User: The target is the N-terminal domain of a bacterial resolvase, and the binder is a nanobody.

Target: MFRAGLYARVSTDDQQTMPLQIRALREYTVRRGWMIALQVKEIGSGASERQLREKLLEAARRREIDVVLVWRLDRWGRSVADLLATLQELEHLGVGFVSLTEALDL

Starting nanobody: DVQLQESGGGLVQAGGSLRLSCAASGSFSRFHMVGWWRQAPGKEREFVARIVRGRPAELADSVKGRFTISIDSAENTLALQMNRLKPEDTAVYYCFAFKFSDYWGQGTQVTVSS

Modelled complex:
Amino acid sequence: MFRAGLYARVSTDDQQTMPLQIRALREYTVRRGWMIALQVKEIGSGASERQLREKLLEAARRREIDVVLVWRLDRWGRSVADLLATLQELEHLGVGFVSLTEALDL
Amino acid sequence: DVQLQESGGGLVQAGGSLRLSCAASGSFSRFHMVGWWRQAPGKEREFVARIVRGRPAELADSVKGRFTISIDSAENTLALQMNRLKPEDTAVYYCFAFKFSDYWGQGTQVTVSS
Repeated sequence: MFRAGLYARVSTDDQQTMPLQIRALREYTVRRGWMIALQVKEIGSGASERQLREKLLEAARRREIDVVLVWRLDRWGRSVADLLATLQELEHLGVGFVSLTEALDL
Repeated sequence: DVQLQESGGGLVQAGGSLRLSCAASGSFSRFHMVGWWRQAPGKEREFVARIVRGRPAELADSVKGRFTISIDSAENTLALQMNRLKPEDTAVYYCFAFKFSDYWGQGTQVTVSS
């Protein structure tokens, strides 16, 4: 069973769009026959860190998920450095990463 | 860009064996999941076997004990060894790989005659 960890993030001012992100992530997973092992929702207006994102990283370190799904890269990483560091950790752990709205190169 | 090319399909008598191979334009070690799916005429594409990075191989219940999936790192190929073939195994078999995106081969026909 291929196990997905879903991460959705909206600003405090834009909370009404959270269901749209969740629906898109869940539909992507269902279409592929993947299991949703963990779903994390974060509301982070003004926050520089993604504190609840750590739950997904911990799940990856415990080998409980096989892939992380996000709507857009900026939902996951706040900066290029942060994005690269976290993607490097996921790669080291053998955990995949998908952004539904951006193509990433191998 | 990732390109996948299957080979080894064909016609075989029931009870026989075939070995499918899939070559990739990039290293199989970079993918988070690789595997084989199949589609019989008039049916939806179905899971056959996969290897998720860092985990044991998984096989569909219908092929457990008969099929084996492996990666040959030296040849950079993904293999499906199919033993004790049955007519219901007749299908187009597709190589599949995943990292960031889904990558599918063009498929190879396996026909098992009674």

What is the site like?

Model: It combines hydrophobic target residues, including Phe2, Trp34, Phe97 and Val98, with charged ones such as Arg32 and Asp66. Numbering is sequential along each chain, without an antibody scheme. All structures and outcomes here are computed predictions, not measurements.

User: Taking the start as the reference, what does His32Phe + Phe98Ile + Ser101Tyr do to the nanobody?

Model: The modelled interaction gets much stronger, making this the reference. In CDR1, Phe32 gives up histidine's hydrogen bond to target Gly94 but reaches target Phe2. In CDR3, Ile98 keeps target Trp34 and Val98 while losing Phe2 and Val67. Tyr101 lies against the target's Leu100–Ala103 loop, where serine had no steady contact. Added buried surface may help, but the pose also shifts, and no mutation can be credited alone.

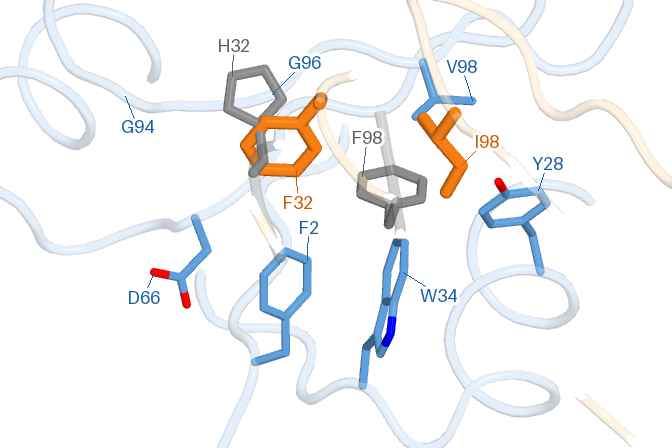
His32Phe and Phe98Ile near target Phe2, Trp34 and Val98, with old side chains gray, new ones orange and target residues blue. Here and below, any dashes link polar atoms that lie close in one sampled model; a bond that most other predictions lack is treated as absent in the text.

User: And Phe28Leu + Phe100Tyr?

Model: It scores above the reference and replaces it. Binder position 28 makes no steady contact either way. Tyr100 keeps phenylalanine's packing against target Leu87, Phe97 and Leu104 and its backbone hydrogen bond to Ser99, losing one to Phe97. The contacts don't explain the gain.

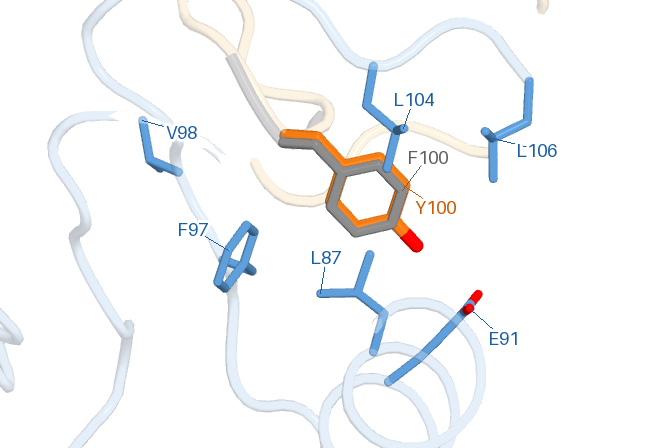
Phe100Tyr beside target Leu87, Phe97 and Leu104.

User: What about Tyr100Leu + Tyr101Arg + Asp102Glu?

Model: This is computed to be strongly unfavorable. Leu100 keeps tyrosine's partners, and Glu102 retains the salt bridge to target Arg32 while adding a hydrogen bond to target Tyr28. Arg101, however, loses target Leu100 and Thr101, perhaps because a flexible chain covers the loop less well than a ring.

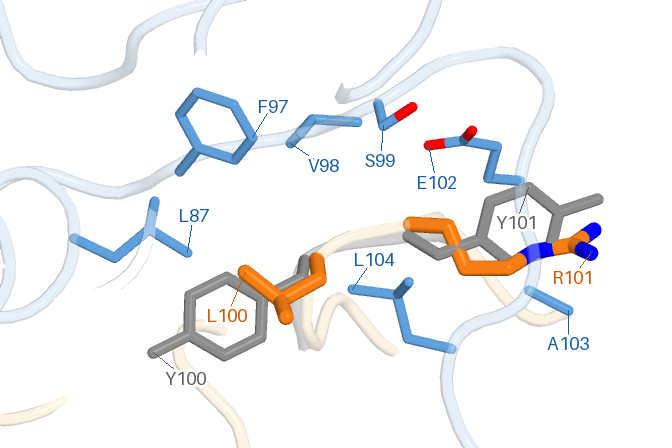
Tyr100Leu and Tyr101Arg near target Phe97, Glu102 and Ala103.

User: How does Arg55Asp + Tyr101Val fare?

Model: It scores far below the reference, with no reliable pose. Arg55, in CDR2, forms a salt bridge with target Asp66, which aspartate would likely repel. Valine offers the target loop less surface than tyrosine.

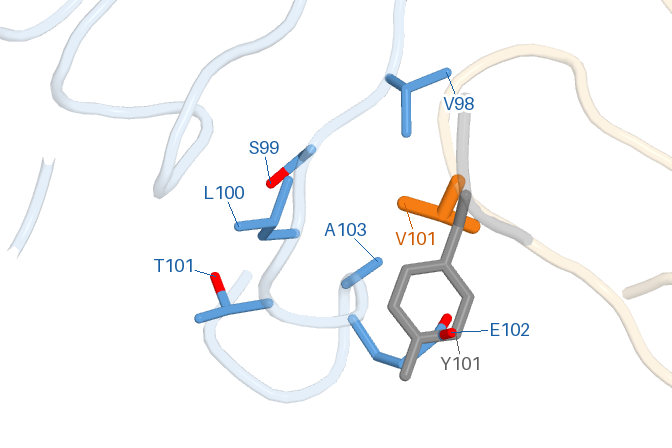
Tyr101Val by target Leu100 through Ala103.

User: Arg55Asn + Tyr100Asn + Asp102Thr?

Model: These are predicted to destabilize the complex severely, and its arrangement is uncertain. They remove the charges paired with target Asp66 and Arg32 and replace a ring on a hydrophobic patch with a small polar group. Any of these could matter.

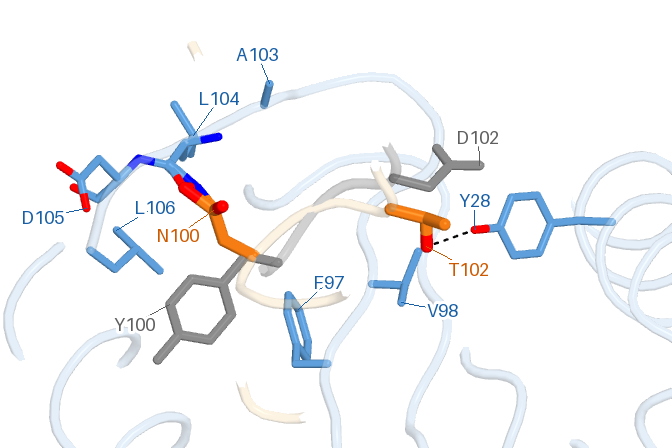
Tyr100Asn and Asp102Thr near target Tyr28, Phe97 and Leu104.

User: What happens with Ser29Leu + Glu58Tyr + Lys99His?

Model: The modelled interaction gets stronger, and this becomes the reference. None of these positions touches the target steadily just before or after the change, so any effect may be indirect, perhaps through loop shape.

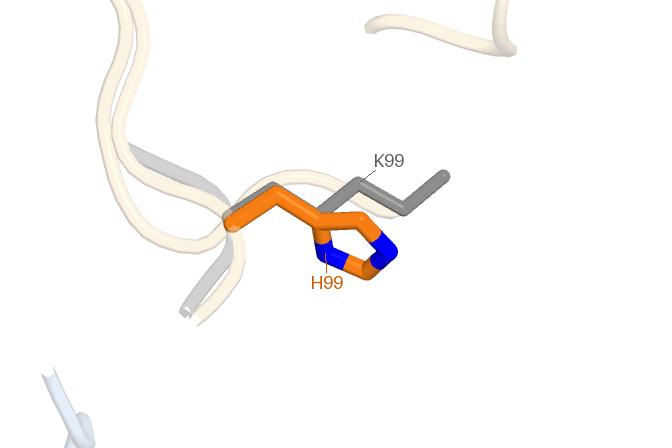
Lys99His, with no target residue close enough to draw.

User: Next, Phe32Asn + Tyr100Phe + Tyr103Val?

Model: The design falls far below the reference and has no dependable pose. Binder Tyr103 only grazes target Ala103, and phenylalanine at 100 served in the first design. That casts suspicion on Asn32, a polar replacement for the ring against target Phe2, Val67 and Gly96.

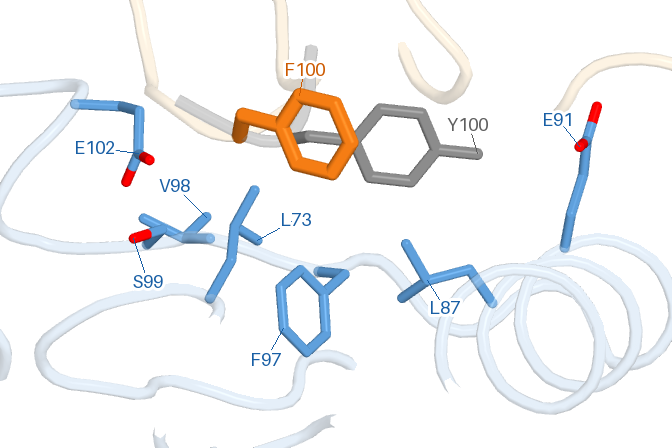
Tyr100Phe near target Leu87, Phe97 and Ser99.

User: And Leu29Ser + Ile98Phe + Tyr100Phe?

Model: The modelled interaction gets much weaker, with no trustworthy placement. Each mutation restores a starting residue. Phenylalanine might crowd Ile98's spot against target Trp34 and Val98 in the shifted pose, but the reversions aren't separated.

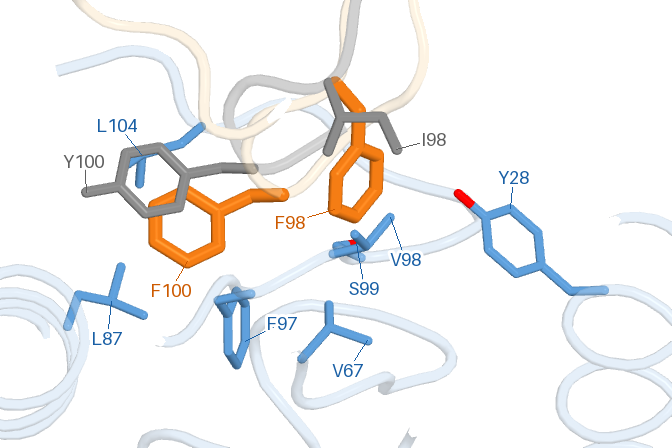
Ile98Phe and Tyr100Phe, laid onto the earlier pose, near target Val67, Phe97 and Val98.

User: What about just Tyr101Arg + Asp102Glu?

Model: The pair is computed to be highly unfavorable, even with binder Tyr100 intact. Glu102 preserves aspartate's bonds to target Tyr28 and Arg32, whereas Arg101 touches only Ala103 of the target loop. Lost loop packing is the likelier cause, though glutamate's extra length may contribute.

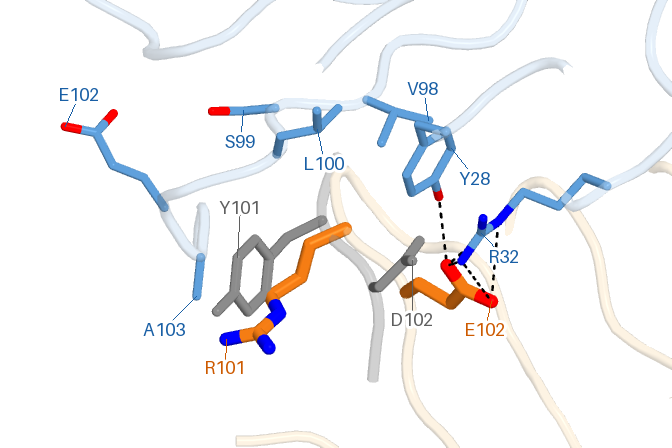
Tyr101Arg and Asp102Glu near target Tyr28, Arg32 and Ala103.

User: How about Phe32Met + Ile98Met + Tyr101Asn?

Model: It scores far below the reference. All three positions lose steady contact and the pose shifts. Binder Arg50 gains a salt bridge to target Asp66, but binder Met33, Trp37 and Arg55 lose their packing on target Trp34, Arg32 and Asp66, respectively. Shape may matter here as well as hydrophobicity.

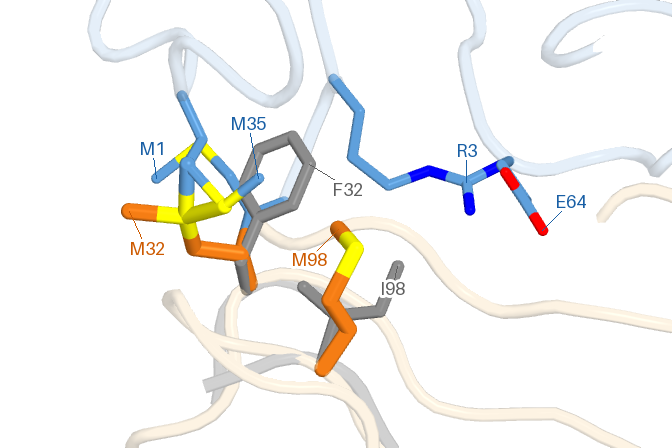
Phe32Met and Ile98Met, with the old binder laid onto the new pose, near target Met1, Arg3, Met35 and Glu64.

User: Tyr100Gly + Tyr101Val?

Model: A large destabilization is predicted, and no clear pose emerges. Glycine removes the side chain lying on target Leu87, Phe97 and Leu104 and may loosen CDR3, while valine shrinks the neighboring loop contact.

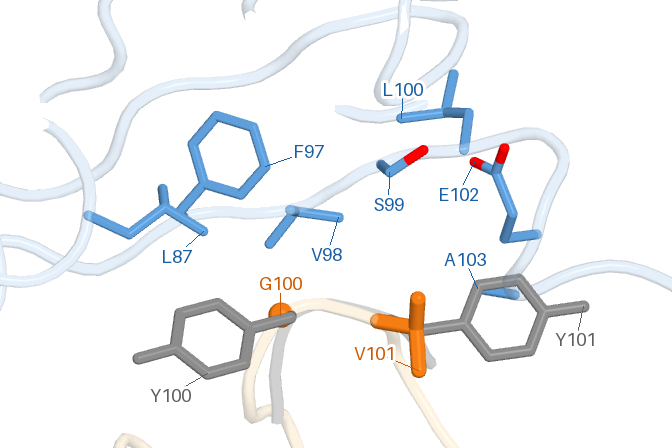
Tyr100Gly and Tyr101Val near target Leu87, Phe97 and Leu100.

User: What does Tyr101Asp + Asp102Tyr do?

Model: The swap greatly weakens the modelled interaction and leaves the pose unresolved. It would put an acid near target Glu102 and remove the one paired with target Arg32, so charge placement plausibly matters.

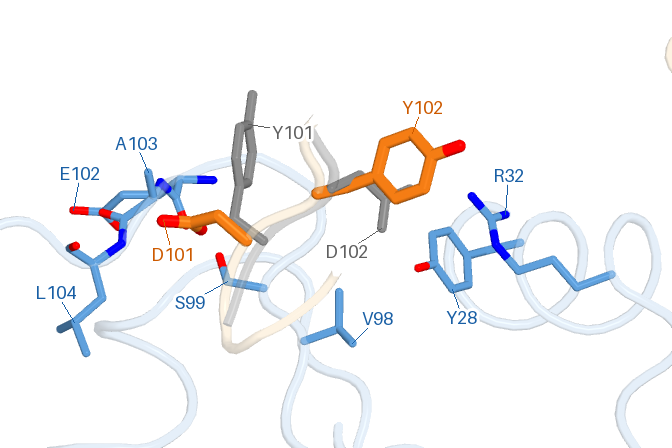
Tyr101Asp and Asp102Tyr, laid onto the earlier pose, near target Tyr28, Arg32 and Glu102.

User: And Tyr100Phe + Tyr101Trp + Asp102Asn?

Model: This is computed to be very unfavorable, without a credible pose. Both binder positions 100 and 101 stay aromatic, but tryptophan may be too bulky for the target loop, and neutral asparagine cannot form the salt bridge with target Arg32.

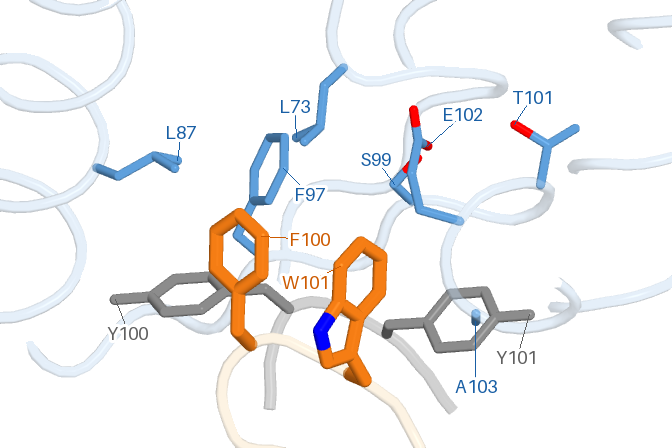
Tyr100Phe and Tyr101Trp near target Phe97, Thr101 and Glu102.

User: Phe32Tyr + Arg53Gln?

Model: It scores far below the reference, with the placement uncertain. Binder Arg53 only brushes target Glu91, though its charge could still help. Tyr32 adds a hydroxyl that may not suit the nonpolar surface around target Phe2 and Val67.

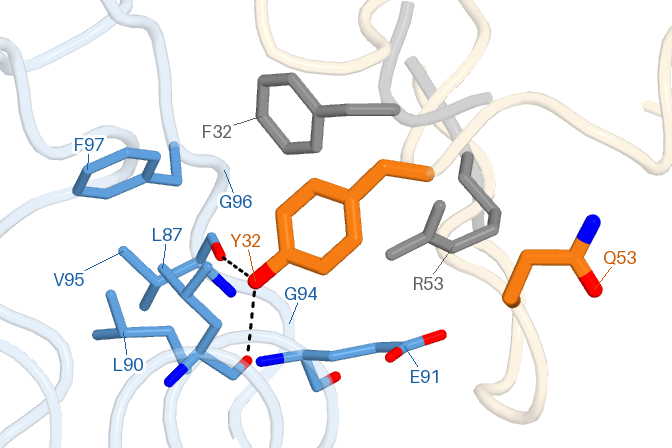
Phe32Tyr and Arg53Gln near target Glu91, Gly94 and Gly96.

User: What about Arg55Val + Tyr101Val?

Model: The modelled interaction weakens sharply, and no pose is convincing. Val55 would neither repel nor pair with target Asp66. Repulsion therefore isn't needed for a large drop, and losing the salt bridge, the loop packing or both may suffice.

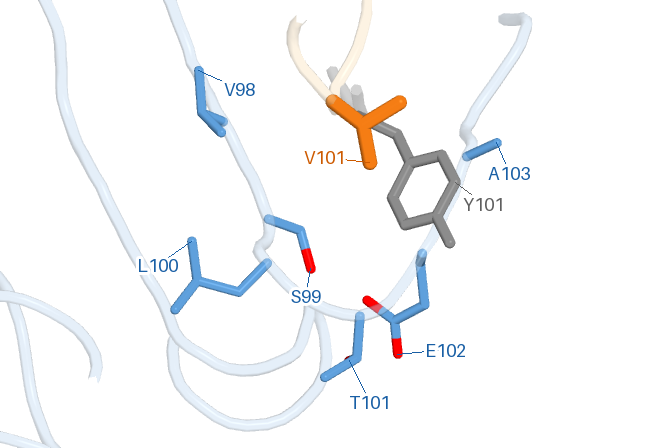
Tyr101Val beside target Leu100, Thr101 and Glu102.

User: And Phe32Leu + Tyr103Leu?

Model: These are predicted to destabilize the complex greatly, again with no reliable pose. Leucine may fill the space by target Phe2, Val67 and Gly96 less well than a flat ring. Binder Tyr103 makes little contact but could support CDR3.

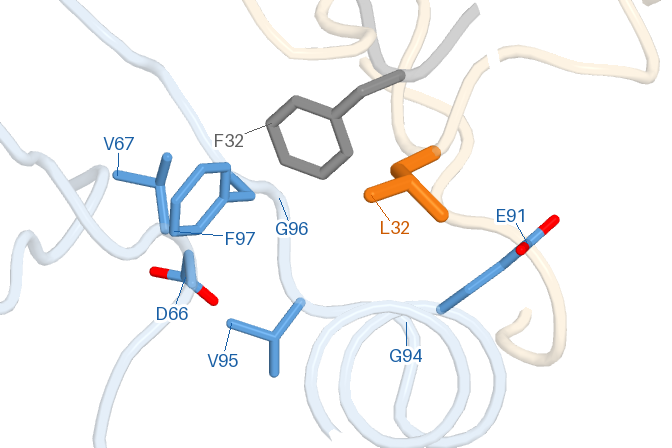
Phe32Leu near target Val67, Val95 and Gly96.

User: Which design is best overall?

Model: The one completed by Ser29Leu + Glu58Tyr + Lys99His, which also carries His32Phe + Phe98Ile + Ser101Tyr and Phe28Leu + Phe100Tyr. It scores far above the start, with a confidently predicted interface.

Its sequence: DVQLQESGGGLVQAGGSLRLSCAASGSLLRFFMVGWWRQAPGKEREFVARIVRGRPAYLADSVKGRFTISIDSAENTLALQMNRLKPEDTAVYYCFAIHYYDYWGQGTQVTVSS

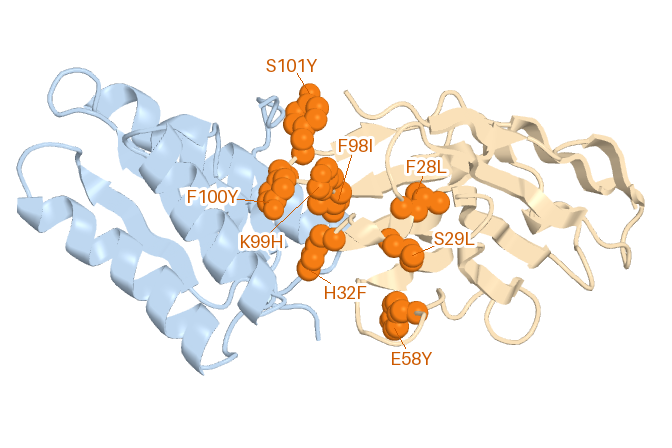
The final complex, target pale blue and binder pale orange, with side chains that differ from the start as orange spheres.

User: What does this target want from a binder?

Model: The predictions favor a closely fitted hydrophobic core: binder Phe32 against target Phe2, Val67 and Gly96, and Ile98 against target Trp34 and Val98. They favor two binder tyrosines, Tyr100 on target Leu87, Phe97 and Leu104, and Tyr101 along the target's Leu100–Ala103 loop. Binder Met33, Trp37 and Val52 add packing. Complementary charges complete the interface, with binder Arg55 meeting target Asp66 and binder Asp102 meeting target Arg32 and Tyr28.

They disfavor designs that replace binder Phe32 or Tyr101, even conservatively, shrink Tyr100, or remove either salt bridge. Because mutations always come in groups, each single-position preference remains an inference.